The target is a sigma-70 family RNA polymerase sigma factor from Bryobacterales, or possibly one domain of it. The site is a mostly helical surface near its N-terminus, where aromatic and aliphatic side chains lie among polar and charged ones. The binder is a 126-residue nanobody. Every structure and binding outcome here comes from computation, with nothing measured.

Target sequence: MTTDFQSFYQQHSQTVFRTALRVTGNPADAEDVLQTVFMRLLKSDQRDNPRFAAEAYLRRAATNASIDIIRRRNSQNETSLELGRERAGPESTAFLKQRLREALSKIPPQDAELFCLKHLEGLSYEELSEQFGIERGTVASRLHRIRHTLQFEIAK

Starting nanobody: QVQLVESGGGLVQAGGSLRLSCAVSGRTLRIIRAGWFRQAPGKEREFVATIFRRGSATLYADSVKGRFTISRDTAKNMVFLQMNSLKIEDTALYYCAVLVLETDEDDGEPTAEFYWGQGTQVTVSS

Predicted starting complex, target first:
């Protein structure tokens, strides 16, 4: 049976998991994010709120939870472990994604969130302006600075 | 391909108990979330209970808390719903659903896909 209810749960679970996987790069971490976000959603009255924008809320919640995880992981690996373990697949792509995650863990969480929502989740400047409550021009200037900072961190 | 078969439904008097089972079959299954939903005649499908792979954390709809218990047998890919102190209002078609970790056939990346069973009828009589 295909109903709005069935589609709602399918889409929302997939949205949270895929967002978390994009940010963390780790299926186990994405499961943790899914659990955290979905438990919060089901405990809240947001499901019954007529103004509830489920997709936008879940994408942002998943992004925030994912950033928290990569920051904790990077903080615990501050000594830069002997990471001699080989990474499978296209090395330049996987290597760059790992470098990006490391860089994201080193900038303010609010900046990492803004960057991920724009460049991993594909939100427009308008959507970011609405979600963050800041002017579109401010969104653009912050993202410009954030990209520059991340490029510097990746190049180190 | 993933298939779900629910069983254990039936007719029971109010105050009674039933145990629903959901057998999940498929190749290389990794179930990361399982749940039960129900739909009463003339009503919309509603959430009943869910259980996550990590930590076996559970969540229940307010209407069933304290009466229903979700559980799983990971080795057998089974999901269960123990329903106690049944009420007439619990009469519904009960669906099992699972979120399975898979590999995307287009790019080989991990993805999560949601699968539903056909449902098992629970009827609670006075």
């Amino acid at each position: 049976m295909t109903t709005d209810f069935q589609s709602f749960y399918q889409q929302h679970s997939q949205t949270v998991f895929r967002t978390a996987l994009r940010v963390t790069g780790n299926p186990a971490d994405a499961e943790d994010v899914l659990q955290t976000v979905f438990m919060r959603l089901l405990k809240s009255d947001q499901r019954d709120n007529p103004r509830f924008a489920a997709e936008a809320y879940l994408r942002r919640a998943a992004t925030n939870a994912s950033i928290d995880i990569i920051r904790r992981r990077n903080s615990q690996n501050e000594t830069s472990l002997e990471l001699g373990r080989e990474r499978a697949g296209p090395e330049s792509t996987a290597f760059l994604k790992q470098r990006l995650r490391e860089a994201l863990s080193k900038i303010p969480p609010q900046d990492a969130e803004l960057f991920c929502l724009k460049h991993l989740e594909g939100l427009s400047y308008e959507e970011l302006s609405e979600q963050f409550g800041i002017e579109r021009g401010t969104v653009a200037s912050r993202l410009h600075r954030i990209r520059h900072t991340l490029q510097f961190e990746i190049a180190k | 391909q993933v298939q779900l078969v629910e069983s254990g439904g039936g007719l029971v008097q109010a105050g009674g108990s039933l145990r629903l089972s959901c057998a999940v079959s498929g190749r290389t299954l990794r179930i990361i979330r399982a749940g039960w939903f129900r739909q009463a005649p003339g009503k919309e499908r509603e959430f009943v209970a869910t259980i996550f792979r990590r930590g076996s954390a559970t969540l229940y709809a307010d209407s069933v808390k304290g009466r229903f218990t979700i559980s799983r047998d990971t080795a057998k890919n089974m999901v269960f719903l123990q329903m106690n102190s049944l009420k007439i209002e619990d009469t519904a078609l009960y669906y099992c659903a699972v979120l399975v970790l898979e590999t995307d056939e287009d790019d080989g990346e991990p993805t999560a896909e949601f699968y539903w069973g056909q449902g098992t009828q629970v009827t609670v009589s006075s």

Numbering runs sequentially along each chain, without an antibody scheme. At the start, the nanobody's CDR1 and CDR2 reach target Glu31, and CDR2 also covers Gln35, Met39 and Leu42. CDR3 lies along target residues from Gln10 to Leu21, while the framework meets Phe5 and Tyr9. All mutations are in the nanobody, and each variant is built on, and compared with, the best design so far.

Q: What do p.Phe52Asp and p.Ala112Tyr do to affinity for the target?

A: They lower predicted affinity. Phe52 in CDR2 rests on target Gln35 and Met39, and Ala112 in CDR3 sits against target Phe17 with a backbone hydrogen bond to Gln14. The variant has no reliable pose, so its contacts are unknown. Aspartate may suit the methionine poorly, or tyrosine may be too large.

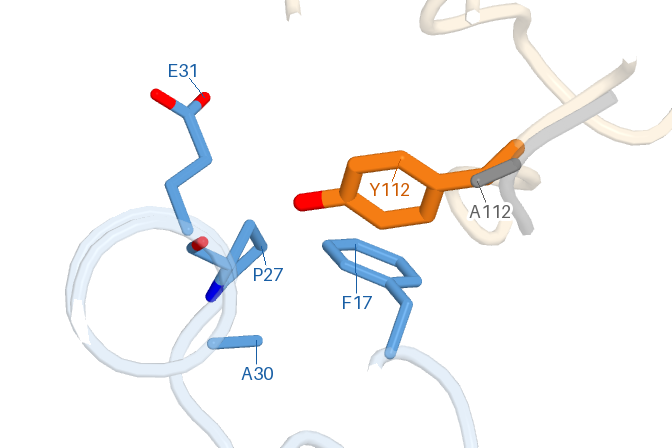
p.Ala112Tyr laid onto the earlier pose near target Phe17, Pro27 and Glu31, with the old side chain gray, the new one orange and target residues blue. Each close-up shows one of several predicted models, with close polar atoms joined by dashes; some don't hold up in repeat predictions, and the text doesn't count them.

Q: What would you expect from p.Thr50Phe with p.Phe52Val?

A: Expect weaker binding, with no dependable pose. Thr50 in CDR2 has no steady target contact to lose. Valine keeps position 52 hydrophobic but may be too short to cover target Gln35 and Met39, and the new ring at 50 could add crowding.

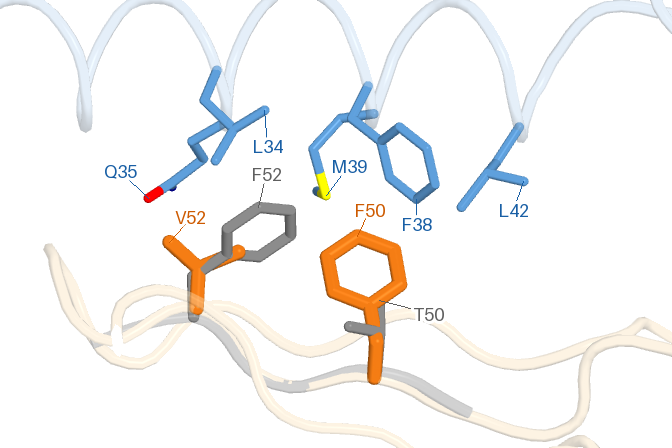
p.Thr50Phe and p.Phe52Val laid onto the earlier pose near target Gln35, Phe38 and Met39.

Q: Does binding get worse or better with p.Pro110Tyr and p.Thr111Ser?

A: Better, the prediction says, and both CDR3 mutations are carried forward. Pro110 touches target Leu21, whereas Tyr110 reaches Pro27 too, plausibly covering more nonpolar surface. Ser111 lacks the threonine's hydrogen bond to target Arg18. The pose also shifts: the nanobody's Ala34 backbone and Thr50 gain hydrogen bonds to target Tyr9, while its Glu113 loses one to Gln14. The gain cannot be assigned to either mutation alone.

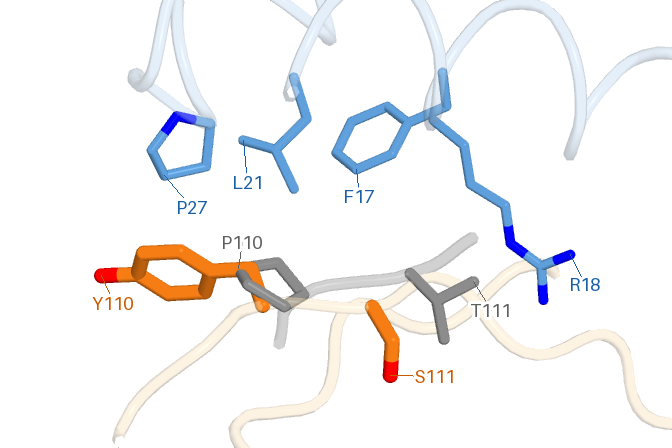
p.Pro110Tyr and p.Thr111Ser beside target Phe17, Arg18, Leu21 and Pro27.

Q: What do p.Ile32Asn and p.Thr58Leu do to affinity?

A: They lower it sharply in the model, which cannot place the variant with confidence. Ile32 in CDR1 lies against target Phe17 and Glu31, while Thr58 in CDR2 only grazes Met39. A polar amide beside the target's aromatic ring is a plausible cause, though the leucine may contribute.

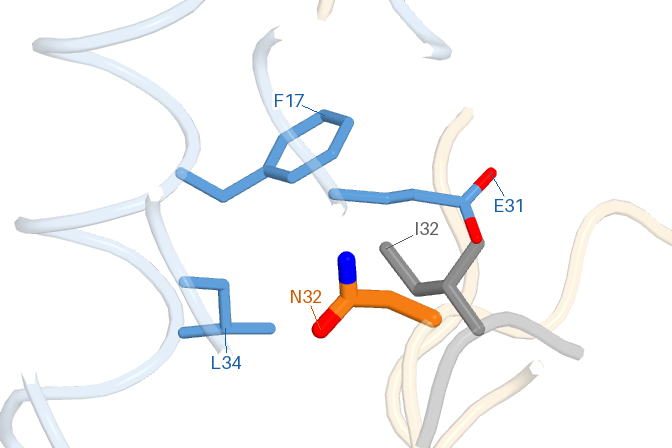
p.Ile32Asn laid onto the earlier pose near target Phe17, Glu31 and Leu34.

Q: What would you expect if p.Gly35Thr and p.Leu101Asp were applied?

A: Expect much weaker binding, and the pose becomes uncertain. Leu101 in CDR3 nestles against target Phe17 and Pro27, neither of which can compensate an aspartate's charge. Gly35 in CDR1 just brushes target Tyr9, and there may be little room there for a side chain.

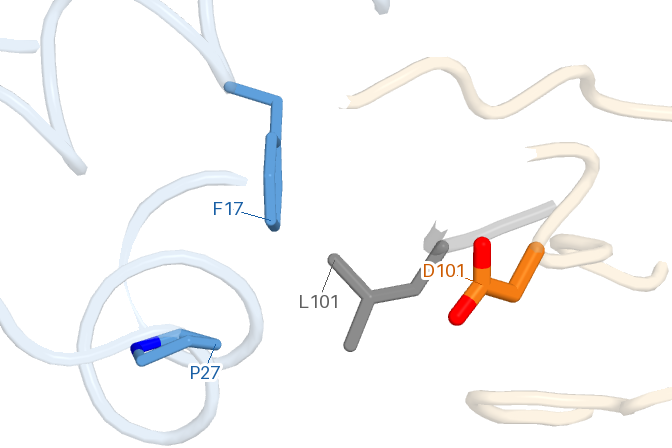
p.Leu101Asp beside target Phe17 and Pro27.

Q: Is binding worse or better with p.Ala34Met and p.Phe114Tyr?

A: Far worse, as predicted, with no trustworthy pose. Ala34 in CDR1 bonds to target Tyr9 through its backbone, and Phe114 in CDR3 leans on Tyr9 and Gln10. Both mutations add bulk around the same target tyrosine, which may overfill the space.

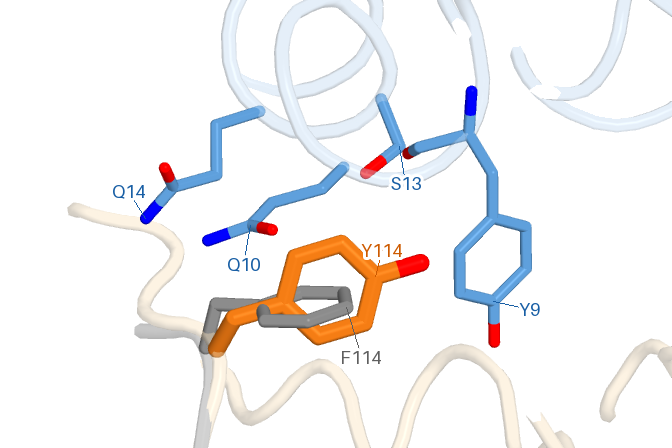
p.Phe114Tyr laid onto the earlier pose near target Tyr9, Gln10 and Ser13.

Q: How do p.Ala112Gly and p.Phe114Pro affect affinity?

A: Predicted affinity falls steeply, and no clear pose emerges. Glycine removes the methyl group that meets target Phe17, and proline removes the ring that covers Tyr9 and Gln10. Both also alter backbone preferences, which could disturb the hydrogen bond from position 112 to target Gln14.

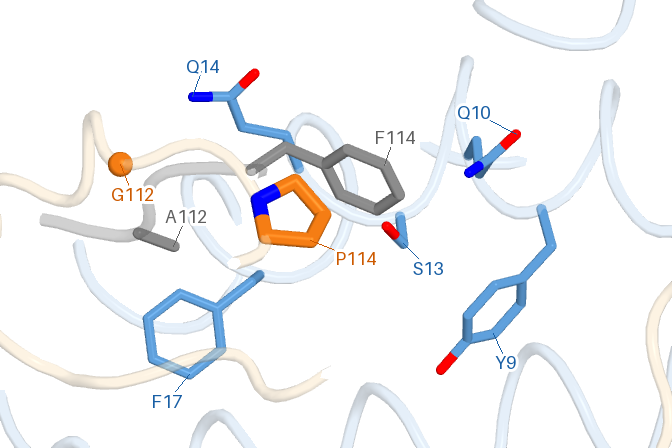
p.Ala112Gly and p.Phe114Pro beside target Tyr9, Gln10, Gln14 and Phe17.

Q: What would you expect from p.Arg30Tyr, p.Gly35Arg and p.Ala112Val together?

A: Expect far weaker binding, without a settled pose. Arg30 in CDR1 gives up a salt bridge with target Glu31, and valine enlarges the side chain facing Phe17. The most drastic change puts a long, charged arginine in place of glycine near target Tyr9. Since Thr35 also appears in a poor variant, position 35 is a reasonable suspect.

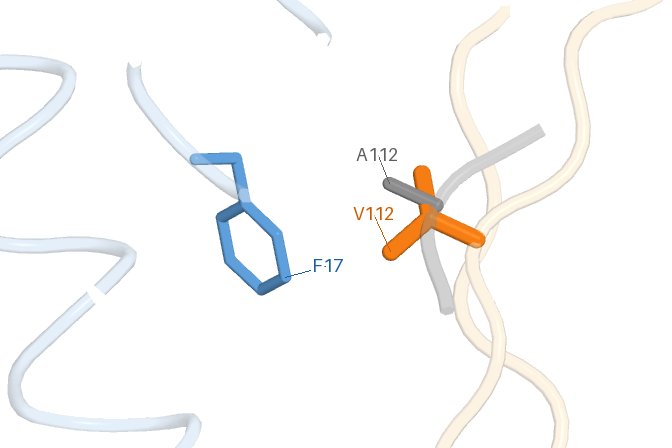
p.Ala112Val laid onto the earlier pose near target Phe17.

Q: Does binding get worse or better with p.Phe52Tyr and p.Arg53His?

A: Much worse, according to the model, which finds no convincing pose. Phe52 now contacts target Leu34 and Gln35, where an added hydroxyl may not fit. Arg53 in CDR2 forms a salt bridge with target Glu31 that the shorter, mostly neutral histidine is unlikely to keep.

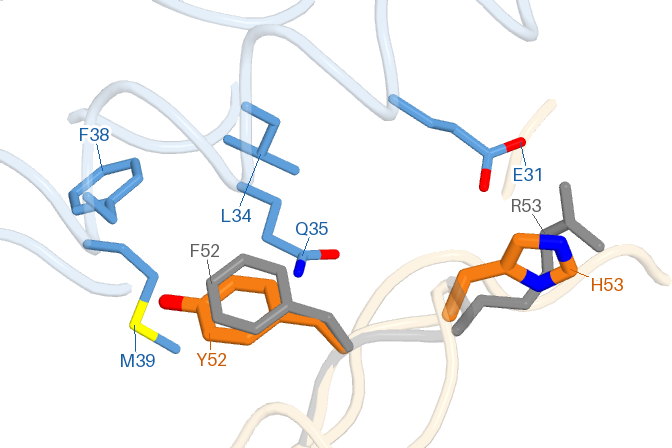
p.Phe52Tyr and p.Arg53His laid onto the earlier pose near target Glu31, Leu34 and Gln35.

Q: What do p.Glu113Tyr and p.Phe114Ile do to affinity?

A: They lower computed affinity and leave the pose in doubt. Glu113 in CDR3 loses the charge that pairs with target Arg18 in the best design so far. Isoleucine is hydrophobic, but its branched shape may match target Tyr9 and Gln10 less well than a flat ring does.

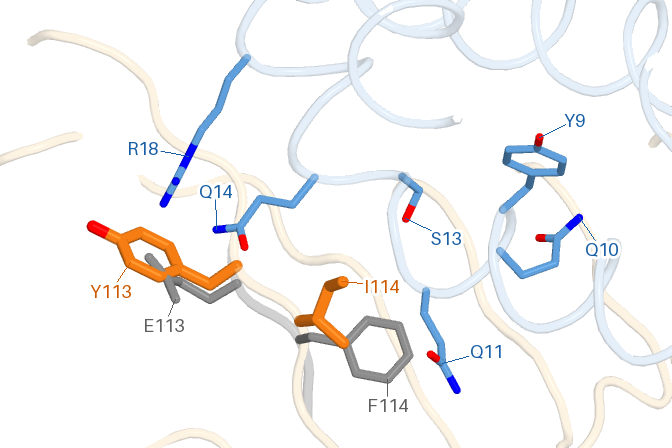
p.Glu113Tyr and p.Phe114Ile beside target Tyr9, Gln10, Gln14 and Arg18.

Q: What would you expect with p.Arg30Ile, p.Leu99Tyr and p.Tyr110Lys?

A: Expect a large loss of binding, with no reliable placement. Leu99 in CDR3 lightly touches target Ser13, Gln14 and Leu34, and tyrosine may be too big there. Lysine removes the ring lying on target Leu21 and Pro27, and isoleucine ends the salt bridge from position 30 to Glu31. The effects cannot be separated.

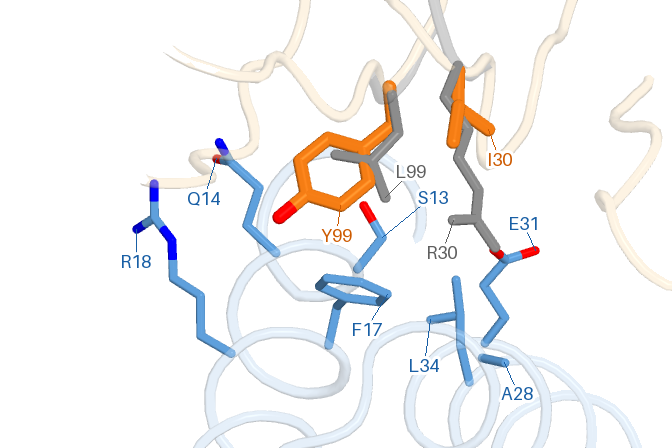
p.Arg30Ile and p.Leu99Tyr laid onto the earlier pose near target Ser13, Gln14, Glu31 and Leu34.

Q: Is binding worse or better with p.Arg30Asn, p.Ala34Ser and p.Ala112Val?

A: Far better in the prediction, and all three mutations are kept. Like alanine, Val112 contacts target Phe17 and bonds to Gln14 through its backbone. It adds a backbone hydrogen bond to Gln10 and packing against Ser13, Gln14 and Leu34, suggesting that it fills space alanine leaves empty.

Asn30 and Ser34 make no steady target contact, so the old bonds to Glu31 and Tyr9 appear dispensable. Elsewhere, the nanobody's Arg54, Ala57 and Leu59 gain contacts with target Gln35, Met39 and Lys43 respectively, while its Ile32, Thr50 and Phe52 lose some packing. Valine is not isolated here, but its earlier poor showing probably reflects the accompanying mutations.

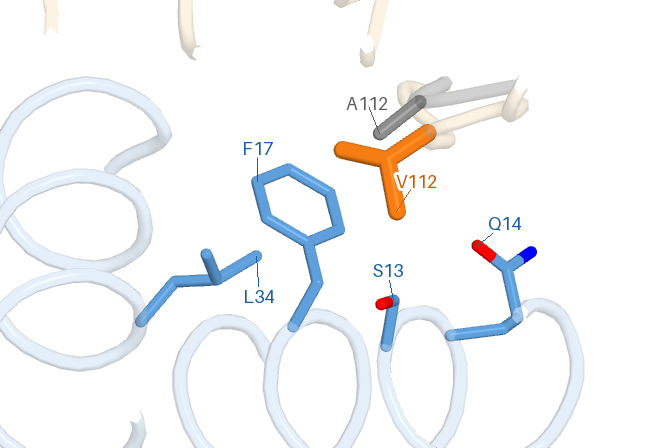
p.Ala112Val beside target Ser13, Gln14, Phe17 and Leu34, with the old binder laid onto the new pose.

Q: What do p.Leu59Glu and p.Tyr110Leu do to affinity?

A: They reduce modelled affinity greatly, and no firm pose results. Leu59 in CDR2 lies on target Met39, Leu42 and Lys43, a largely greasy patch that may reject glutamate despite the lysine. Leucine at 110 may also cover target Phe17, Leu21 and Pro27 less fully than tyrosine.

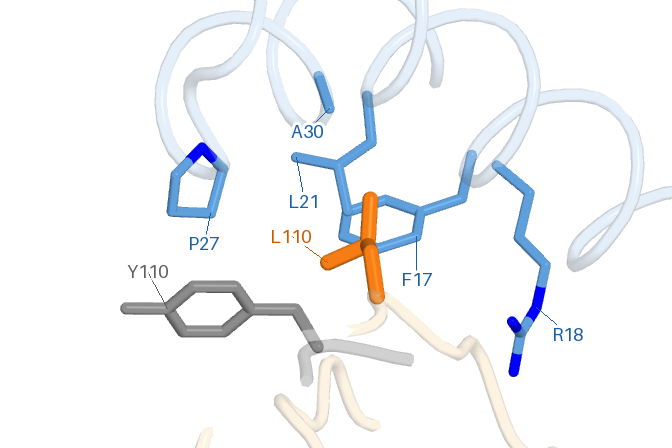
p.Tyr110Leu laid onto the earlier pose near target Phe17, Leu21 and Pro27.

Q: What would you expect from p.Asp107Thr with p.Glu113Tyr?

A: Expect stronger binding, and both mutations join the best design so far. Position 107 in CDR3 has no steady target contact before or after. Glu113, by now hydrogen-bonded to target Gln10, becomes a tyrosine that merely skims it. These contacts do not explain the gain, but the nanobody's Ser111 acquires hydrogen bonds to target Gln14 and Arg18, so the loop may sit better. This also casts suspicion on Ile114 in the earlier Tyr113 variant, although the background differs.

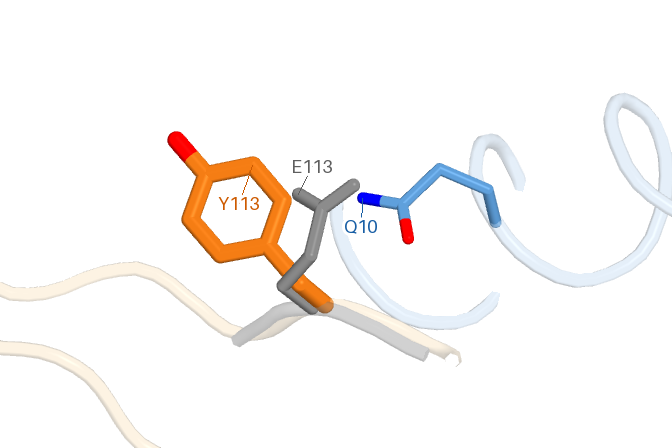
p.Glu113Tyr beside target Gln10.

Q: Does binding get worse or better with p.Glu109Gln and p.Val112His?

A: Far worse, by prediction, and the pose is unresolved. Glu109 in CDR3 hardly touches target Arg18, whereas Val112 fits against Ser13, Gln14 and Phe17 with backbone bonds to Gln10 and Gln14. Histidine is the likelier culprit, since a ring may be too large here, as the Tyr112 variant also suggests.

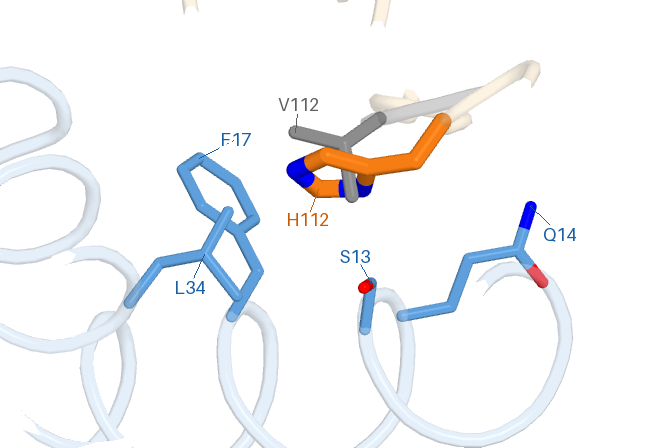
p.Val112His beside target Ser13, Gln14, Phe17 and Leu34.

Q: What do p.Leu59Tyr and p.Tyr110Asp do to affinity?

A: They leave predicted affinity about unchanged, and neither is kept. Where Leu59 touches target Leu42 and Lys43, Tyr59 spreads over Gln35, Phe38, Met39 and Leu42 and hydrogen-bonds to Gln35. Asp110 retains target Phe17 but loses Leu21, Pro27 and a backbone bond to Arg18. The nanobody's Arg33, Phe47 and Thr50 pick up target Phe38, while other CDR2 contacts with Gln35 and Met39 disappear. Gains and losses may cancel, so the ring at 110 is not indispensable in every setting.

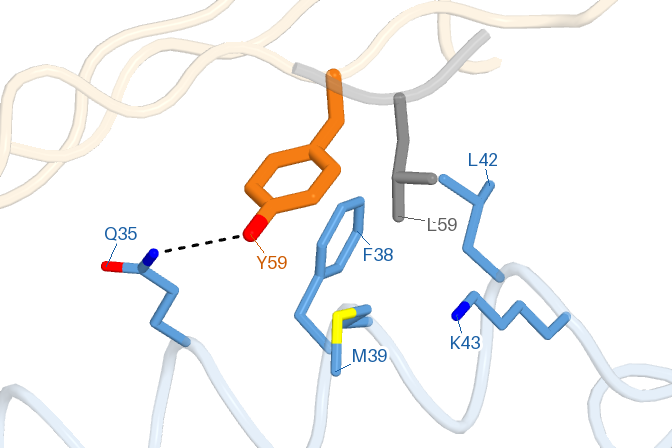
p.Leu59Tyr beside target Gln35, Phe38, Met39, Leu42 and Lys43.

The best design overall carries p.Arg30Asn, p.Ala34Ser, p.Asp107Thr, p.Pro110Tyr, p.Thr111Ser, p.Ala112Val and p.Glu113Tyr. It is predicted to bind far better than the start, with a confidently modelled interface.

Final nanobody: QVQLVESGGGLVQAGGSLRLSCAVSGRTLNIIRSGWFRQAPGKEREFVATIFRRGSATLYADSVKGRFTISRDTAKNMVFLQMNSLKIEDTALYYCAVLVLETDEDTGEYSVYFYWGQGTQVTVSS

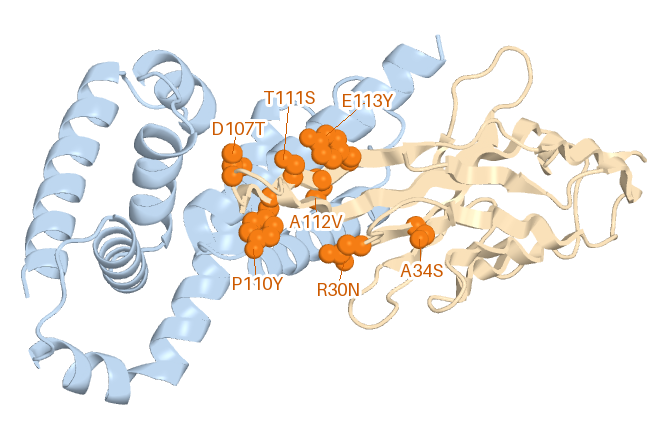
The whole final complex, with the target pale blue, the binder pale orange and side chains that differ from the start shown as orange spheres.

The predictions favor close nonpolar packing around target Phe17, supplied by the nanobody's Leu101, a compact valine at 112 and a tyrosine at 110 that extends to Leu21 and Pro27. They also favor hydrogen bonds from Ser111 and the backbone at 112 and 114 to the target's Gln10, Gln14 and Arg18 region. Target Phe5 and Tyr9 take aromatic partners from the nanobody's Phe37, Phe114 and Trp116. The target's acidic Glu31 and Asp32 pair with Arg53 and Arg54, with Ile32 packed alongside. Target Met39 and Leu42 suit phenylalanines at 52 and 47, and leucine or perhaps tyrosine at 59.

Because mutations come in groups, the warnings are inferences. The predictions argue against rings or glycine at 112, any of the tested replacements for Phe52, Phe114 or Gly35, and extra bulk such as methionine at 34 or tyrosine at 99. They also disfavor a polar side chain at 32 and acidic ones at 59 or 101, where the nanobody faces the target's nonpolar surface.